User: The target is a bacterial Dabb family protein, with this sequence: MLTHVVFFKLIDHSPSGAAEVRDHILALRDQIPQLRHLEAGVDVVRSERSWDVALLARFDDRAGLDAYAVHPAHVAFAEWLGPRRERSCVVDYESP

The starting antibody Fv, numbered sequentially along each chain, is: VH: QVQLQQWGAGLLKPSETLSLTCGVYGESFSGNLWSWVRQPPGKRLEWIGEINYRGSTNYHPSLKSRVTISLDMSKNQFSLNLTSVTAADTAVYFCARIEIKDASYFDPWGQGTLVTVSS VL: DIQMTQSPSFVSASVGDRVTITCRASQGVYKFLAWYQQKPGKAPKLVIYAASNLASGVPSRFSGSGSGTEFTLTISSLQPEDFATYYCQHSFLRYSFGQGTKLEIK

A model of the two together, with the target as the first chain:
Amino acid sequence: MLTHVVFFKLIDHSPSGAAEVRDHILALRDQIPQLRHLEAGVDVVRSERSWDVALLARFDDRAGLDAYAVHPAHVAFAEWLGPRRERSCVVDYESP
Amino acid sequence: QVQLQQWGAGLLKPSETLSLTCGVYGESFSGNLWSWVRQPPGKRLEWIGEINYRGSTNYHPSLKSRVTISLDMSKNQFSLNLTSVTAADTAVYFCARIEIKDASYFDPWGQGTLVTVSS
Amino acid sequence: DIQMTQSPSFVSASVGDRVTITCRASQGVYKFLAWYQQKPGKAPKLVIYAASNLASGVPSRFSGSGSGTEFTLTISSLQPEDFATYYCQHSFLRYSFGQGTKLEIK
Repeated sequence: MLTHVVFFKLIDHSPSGAAEVRDHILALRDQIPQLRHLEAGVDVVRSERSWDVALLARFDDRAGLDAYAVHPAHVAFAEWLGPRRERSCVVDYESP
Repeated sequence: QVQLQQWGAGLLKPSETLSLTCGVYGESFSGNLWSWVRQPPGKRLEWIGEINYRGSTNYHPSLKSRVTISLDMSKNQFSLNLTSVTAADTAVYFCARIEIKDASYFDPWGQGTLVTVSS
Repeated sequence: DIQMTQSPSFVSASVGDRVTITCRASQGVYKFLAWYQQKPGKAPKLVIYAASNLASGVPSRFSGSGSGTEFTLTISSLQPEDFATYYCQHSFLRYSFGQGTKLEIK
């Protein structure tokens, strides 16, 4: 099992702006065969270390992640997100 | 209160480059997206593309090879260039702000510029 | 691409009438839908955003409803200034507009 965790900082930090990004992420849930699990959330603590939106996705393996990255639905999402995102960071890890 | 005002040449020959500018008054570019939309005579509105304050863009796939949207922070203006125009590019062109809230929407709009591509 | 289809294409109605315009998306767009009013020679004006929220300065006789693939714009008591063409627009990943509904006052 491979877990893909992404944090986004957005050009609009407001809760409503972040919610739109979260909802667009969640809309991917049923469009990509390799995507075994998907969740997304808006930060509710808003500390100085907080990011705006988190994405957590799970795949069977690295090949699943690679297929997800080039899938048309994900590509369309990435293009939509580009002008809305200031930064992102990612951790990809394996687990049983 | 945010206002958008646009200008540029309205009569072009085929193969020329369409160039329009939109001035933004009462708001900086940060926090929202800035867009061009066109409306061929008697037809529906068509989104062209958008830009953020850092210059990151997203274009409609059918226009991506011909379109450039640019931003000038010092003048608080953004522009549209559309290359190699044909009669099919005849339309009223609008600039607009995209509010990136709960379900993005266009508000406010510029006054519109009719661009006619002659034969 | 998500196609937006409006019905009816034309409405002829009297002042005071209740008018309903429907917008259908070719696939689900959740609540990512807006309605605009456009008068001849003018830019569009936002009426409804996020399917059901009234835009600032828009009279309360306007309302929106729906989610997913089917949405409505309702004018509860038509006024002379409501003569215009109305467009729906989705904002799911990209933006596309319906073909419009022209509202004519009898």

Reply: All structures and binding outcomes here are computational estimates, and none has been measured.

User: What happens with VL F32I and VL Y95I?

Reply: Predicted affinity decreases sharply. VL Phe32, in CDR-L1, lies against the target's Asp23 and His24, whereas isoleucine only grazes Glu20 and His24. In CDR-L3, VL Tyr95 hydrogen-bonds to target Arg84, which isoleucine's side chain cannot do. Losing either aromatic residue could explain the drop.

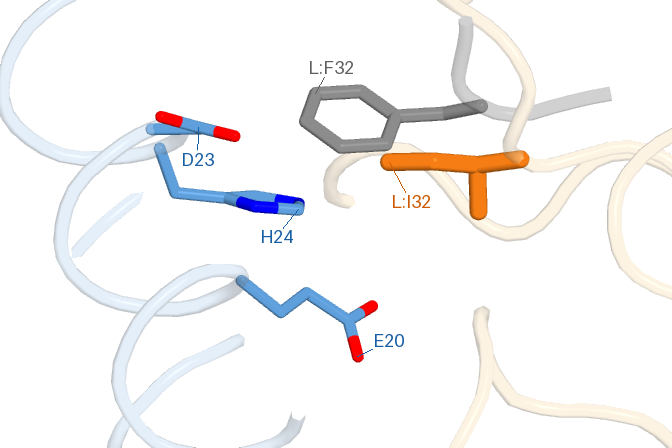
VL F32I near target Glu20, Asp23 and His24, with the old side chain gray, the new one orange and target residues blue. Dashes in these pictures mark polar contacts in a single prediction; the text counts only contacts that most of the models share.

User: What about VH T57D with VH I100M?

Reply: Predicted affinity increases, and this becomes the working design. VH position 57, in CDR-H2, only brushes target Pro83 with either residue. In CDR-H3, VH Met100 rests against the target's Ile11, Asp12 and Arg84, as isoleucine does. VH Leu33 gains contact with target Ile11, while VL Ser91 loses a backbone hydrogen bond to target His24. Flexible, unbranched methionine may fit more easily, but the contacts do not clearly explain the gain.

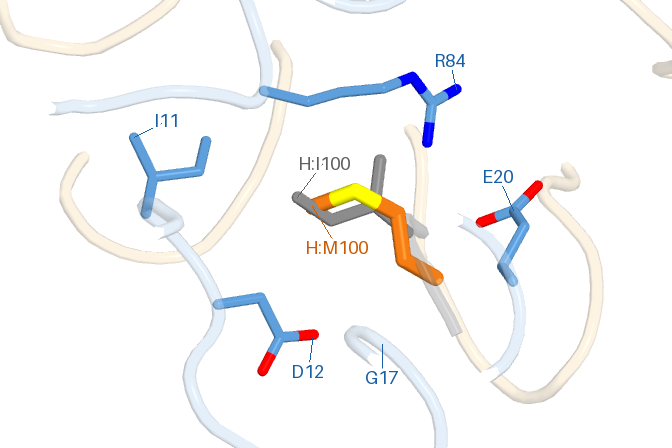
VH I100M with target Ile11, Asp12, Gly17, Glu20 and Arg84.

User: How do VH N32I and VL F32Q fare?

Reply: They score far below the working design in the predictions. VH Asn32, in CDR-H1, skims target Ile11, and isoleucine makes no lasting contact. VL Gln32 gives up phenylalanine's packing against target His24 for glancing contacts, and VH Tyr53 loses its hydrogen bond to target Glu86. Neither aliphatic isoleucine nor polar glutamine reproduces the packing of VL Phe32, suggesting that a flat ring suits this spot.

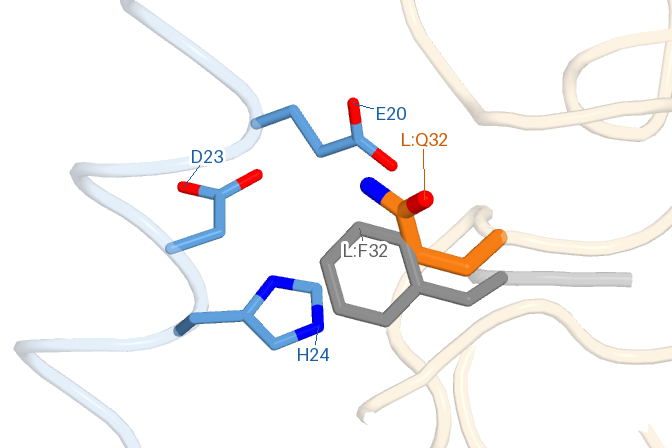
VL F32Q beside target Glu20, Asp23 and His24.

User: And VH R54A plus VH A103T?

Reply: This pair is expected to reduce affinity. VH Arg54, in CDR-H2, makes marginal contact with target Glu86, and alanine makes no consistent contact. The antibody also adopts a different pose, with VH Thr103 in CDR-H3 grazing target Gln31 where alanine grazes Glu20. Removing a positive charge near a glutamate might matter, but such light contacts explain little.

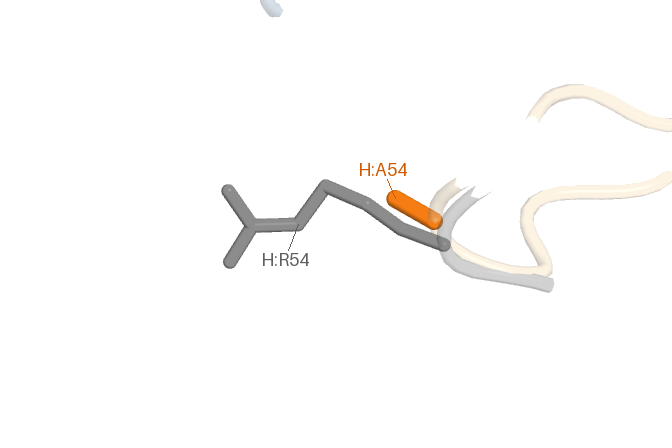
VH R54A, with the old binder laid onto the new pose and no target residue close enough to draw.

User: What do VH L33F and VH D102T do?

Reply: Predicted affinity falls steeply, and no reliable pose emerges. In the working design, VH Leu33 in CDR-H1 nestles against the target's Ile11, Pro83 and Arg84, while VH Asp102 in CDR-H3 forms a backbone-to-backbone hydrogen bond with target Ser16. Phenylalanine may crowd the first site, or branched threonine may reshape the loop.

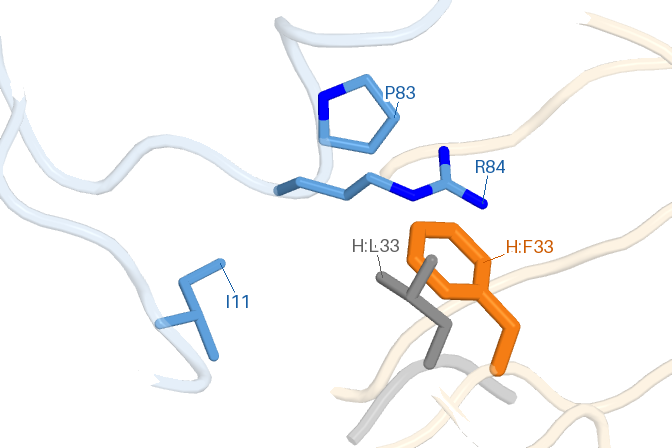
VH L33F with target Ile11, Pro83 and Arg84.

User: Suppose the substitutions are VH K101R and VL S91G.

Reply: Expect a large reduction in affinity. VH Lys101, in CDR-H3, only skims target Ser16, whereas arginine lies against Asp12. VL Gly91, in CDR-L3, makes a backbone hydrogen bond to target His24, which serine merely brushes. Against those gains, VH Leu33 loses target Ile11 and VH Tyr53 loses its hydrogen bond to target Glu86. Bulkier arginine or more flexible glycine may shift the loops enough to outweigh the new contacts.

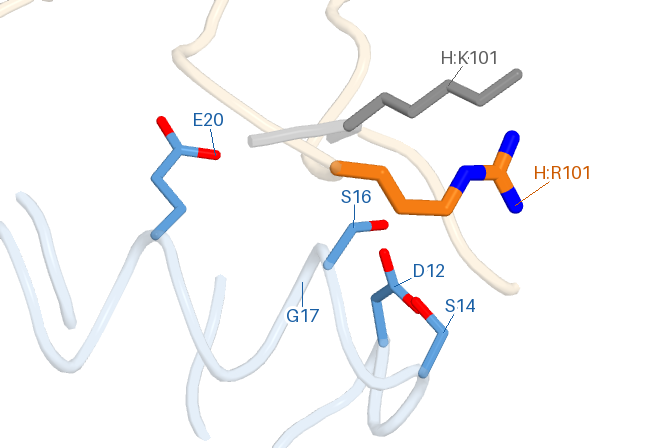
VH K101R among target Asp12, Ser14, Ser16, Gly17 and Glu20.

User: Where do VH D57T and VH M100L land?

Reply: Below the working design in predicted affinity. The restored VH Thr57 still only brushes target Pro83. VH Leu100 meets the target's Ile11, Asp12 and Arg84 just as methionine does, although VH Leu33 loses contact with Ile11. This supports VH Asp57 and Met100 as a pair, without separating their contributions.

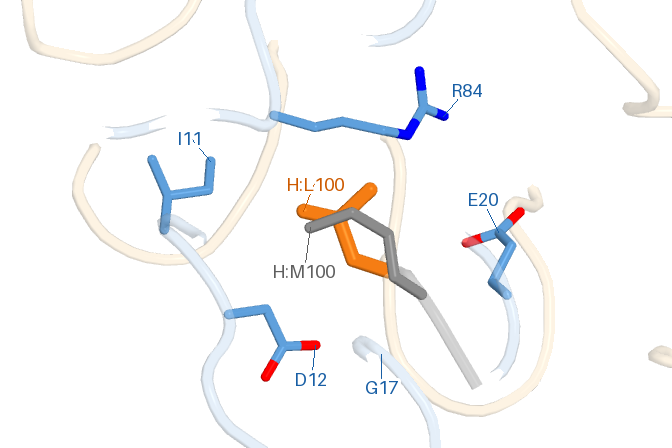
VH M100L with target Ile11, Asp12, Gly17, Glu20 and Arg84.

User: How about VH R54N and VH M100W?

Reply: Predicted affinity drops greatly, leaving no trustworthy pose. Asparagine removes the positive charge of VH Arg54 near target Glu86. Isoleucine, methionine and leucine at VH 100 all fit against the target's Ile11, Asp12 and Arg84, so tryptophan's rigid double ring may be too large, though it is not tested alone.

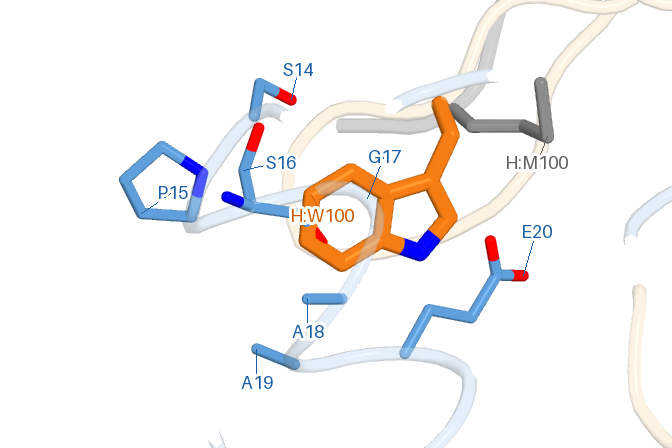
VH M100W laid onto the working design's pose, near target Ser14 through Glu20.

User: What follows from VH N52V and VL L93V?

Reply: The variant scores far lower, with no dependable pose predicted. VH Asn52, in CDR-H2, rests on target Pro83 and hydrogen-bonds to its backbone, a bond valine's side chain cannot make. VL Leu93, in CDR-L3, packs among the target's His24, Ala76, Phe77 and Trp80. Shorter valine probably fills this largely hydrophobic patch less well.

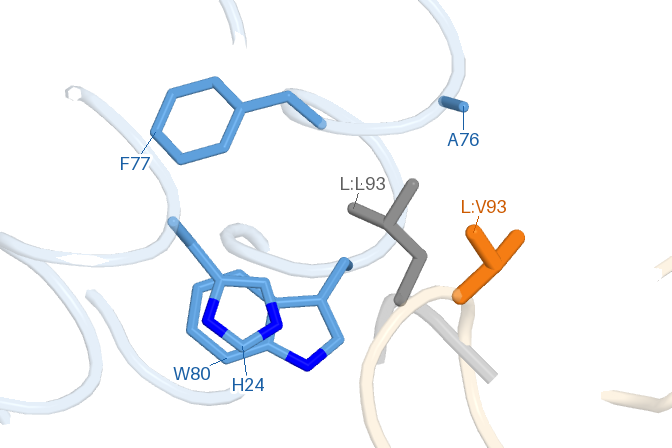
VL L93V laid onto the working design's pose, with target His24, Ala76, Phe77 and Trp80.

User: And VH N52L with VL L93P?

Reply: These too are expected to reduce affinity greatly, and the pose is again unresolved. Leucine at VH 52 is close to asparagine in size but lacks the amide that bonds to target Pro83. Proline at VL 93 constrains the loop and has no backbone NH, putting leucine's backbone hydrogen bond to target His24 at risk.

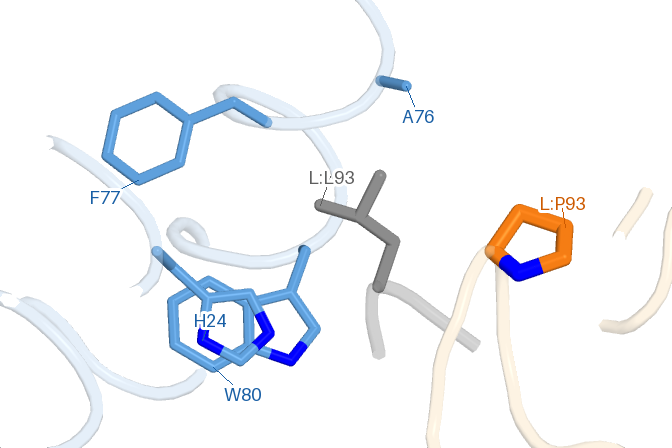
VL L93P laid onto the working design's pose, with target His24, Ala76, Phe77 and Trp80.

User: What is the effect of VH D102H and VH A103Y?

Reply: Predicted affinity decreases. VH His102 leans on target Ser16 but loses aspartate's backbone hydrogen bond to it. VH Tyr103 reaches further than alanine, covering target Glu20 and hydrogen-bonding to Asp23. Elsewhere, VH Leu33 loses target Ile11, and VH Asn58 loses a hydrogen bond to the backbone of target Glu79. The larger rings in CDR-H3 may gain their contacts at the expense of the overall fit.

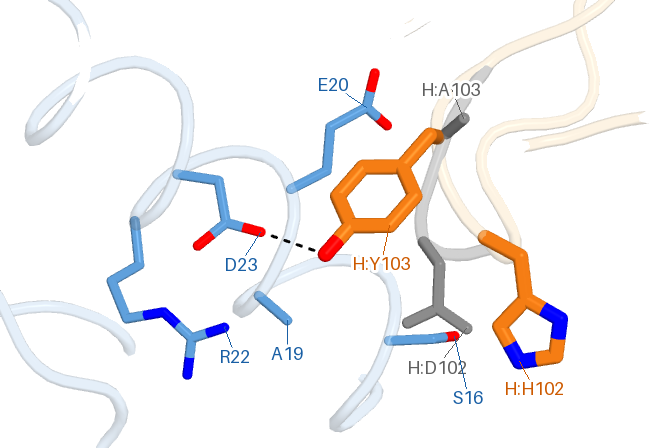
VH A103Y and VH D102H with target Ser16, Ala19, Glu20, Arg22 and Asp23.

User: How does VH G31D combine with VL L93P?

Reply: The pair scores well below the working design, a large predicted loss. VH Gly31, in CDR-H1, skims the target's Ile11 and Asp12, while aspartate holds no contact and might be repelled by Asp12. VL Pro93 still meets the target's Ala76 and Trp80, but loses Phe77 and both the packing and the backbone bond to His24.

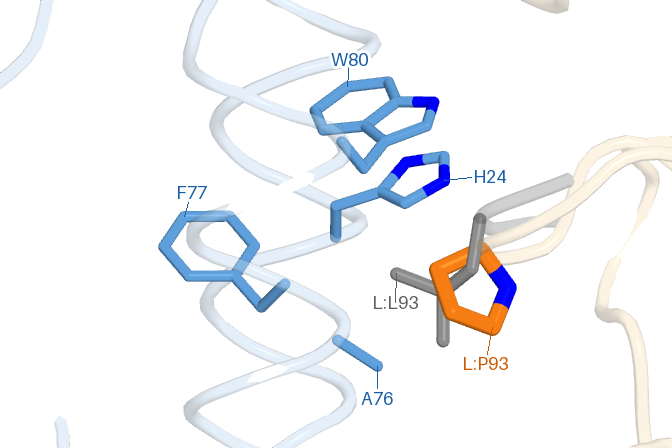
VL L93P against target His24, Ala76, Phe77 and Trp80.

User: What happens with VH N32Y and VL F92Y?

Reply: They are expected to enhance affinity, and both enter the working design. VH Tyr32 only grazes target Ile11, like asparagine. In CDR-L3, VL Tyr92 keeps phenylalanine's packing on the target's His24 and Ala27, and its hydroxyl can account for a new hydrogen bond to Gln31. VH Glu50 also gains a salt bridge with target Arg84, and VH Ser56 settles against target Pro83. Adding a polar bond while preserving the ring plausibly helps, though neither substitution is isolated.

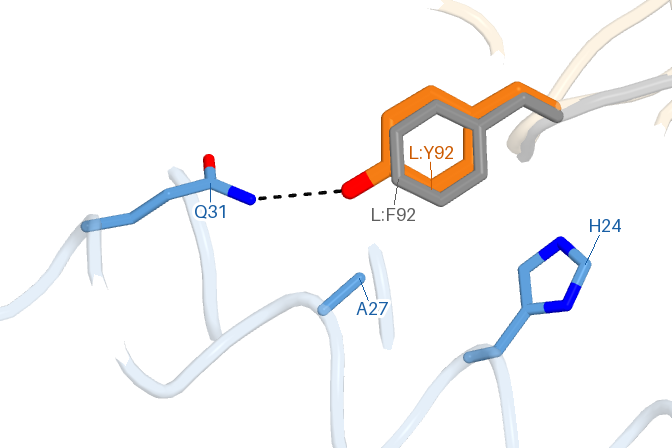
VL F92Y with target His24, Ala27 and Gln31.

User: What about VL Y92F and VL L93P?

Reply: Predicted affinity goes down. VL Phe92 still covers the target's His24 and Ala27 but cannot hydrogen-bond to Gln31. VL Pro93 retains only target Trp80 from leucine's patch and loses the backbone bond to His24. Every variant carrying this proline scores lower, which suggests a poor fit, although it always comes with another substitution.

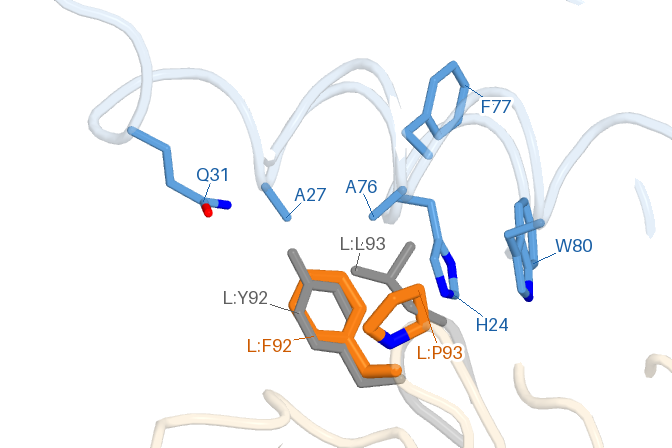
VL Y92F and VL L93P with target His24, Ala27, Gln31, Ala76, Phe77 and Trp80.

User: And VH L33F with VH S104H?

Reply: A large loss of affinity is predicted, with no credible pose. VH Ser104, in CDR-H3, hydrogen-bonds to the target's Glu20 and Arg84, and histidine may be too big for that arrangement. Phenylalanine again replaces VH Leu33 beside the target's Pro83 and Arg84, so crowding at either position is possible.

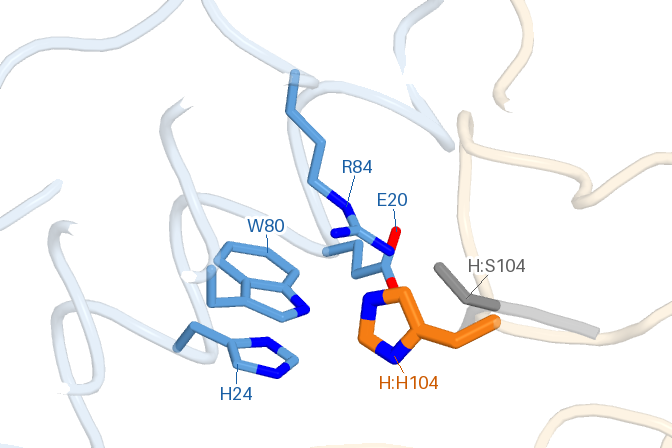
VH S104H laid onto the working design's pose, with target Glu20, His24, Trp80 and Arg84.

User: Which design comes out best overall?

Reply: The one from step 13, carrying VH N32Y, T57D and I100M with VL F92Y. Its predicted affinity is far above the starting design's, and its interface is modelled with confidence.

Its sequence is: VH: QVQLQQWGAGLLKPSETLSLTCGVYGESFSGYLWSWVRQPPGKRLEWIGEINYRGSDNYHPSLKSRVTISLDMSKNQFSLNLTSVTAADTAVYFCARIEMKDASYFDPWGQGTLVTVSS VL: DIQMTQSPSFVSASVGDRVTITCRASQGVYKFLAWYQQKPGKAPKLVIYAASNLASGVPSRFSGSGSGTEFTLTISSLQPEDFATYYCQHSYLRYSFGQGTKLEIK

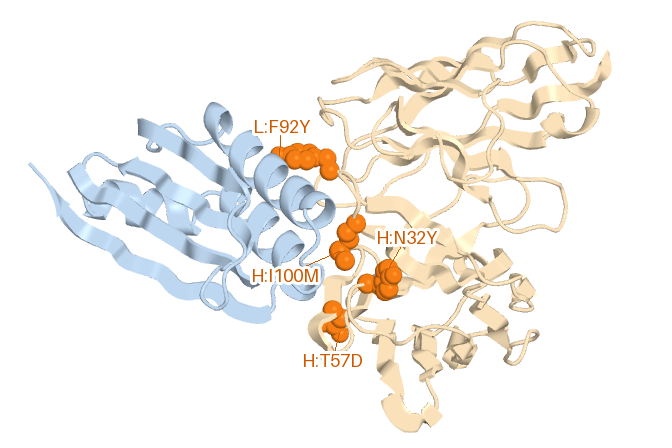
The whole final complex, with the target pale blue, the binder pale orange and the side chains that differ from the start as orange spheres.

User: What does this target want from a binder?

Reply: Around the target's His24, the predictions favor aromatic rings at VL 32 and 92, with tyrosine at 92 reaching Gln31. They favor leucine at VL 93, bonding through its backbone to His24 and filling the patch formed by Ala76, Phe77 and Trp80.

Around the target's Ile11, Pro83 and Arg84, they favor medium-sized hydrophobic side chains, VH Leu33 and Met100, along with polar partners. VH Asn52 bonds to the backbone of Pro83, VH Tyr53 to Glu86, VL Tyr95 to Arg84, and small VH Ser104 to both Glu20 and Arg84. Complementary charges complete the final interface, pairing VH Glu50, VH Lys101 and VL Lys31 with the target's Arg84, Asp12 and Asp23, respectively.

The predictions disfavor bulky rings at VH 33, 100 and 102 through 104, nonpolar replacements for VH Asn52, removal of VH Arg54 or the VL rings, and valine or proline at VL 93. Since substitutions come in pairs, each of these preferences is an inference.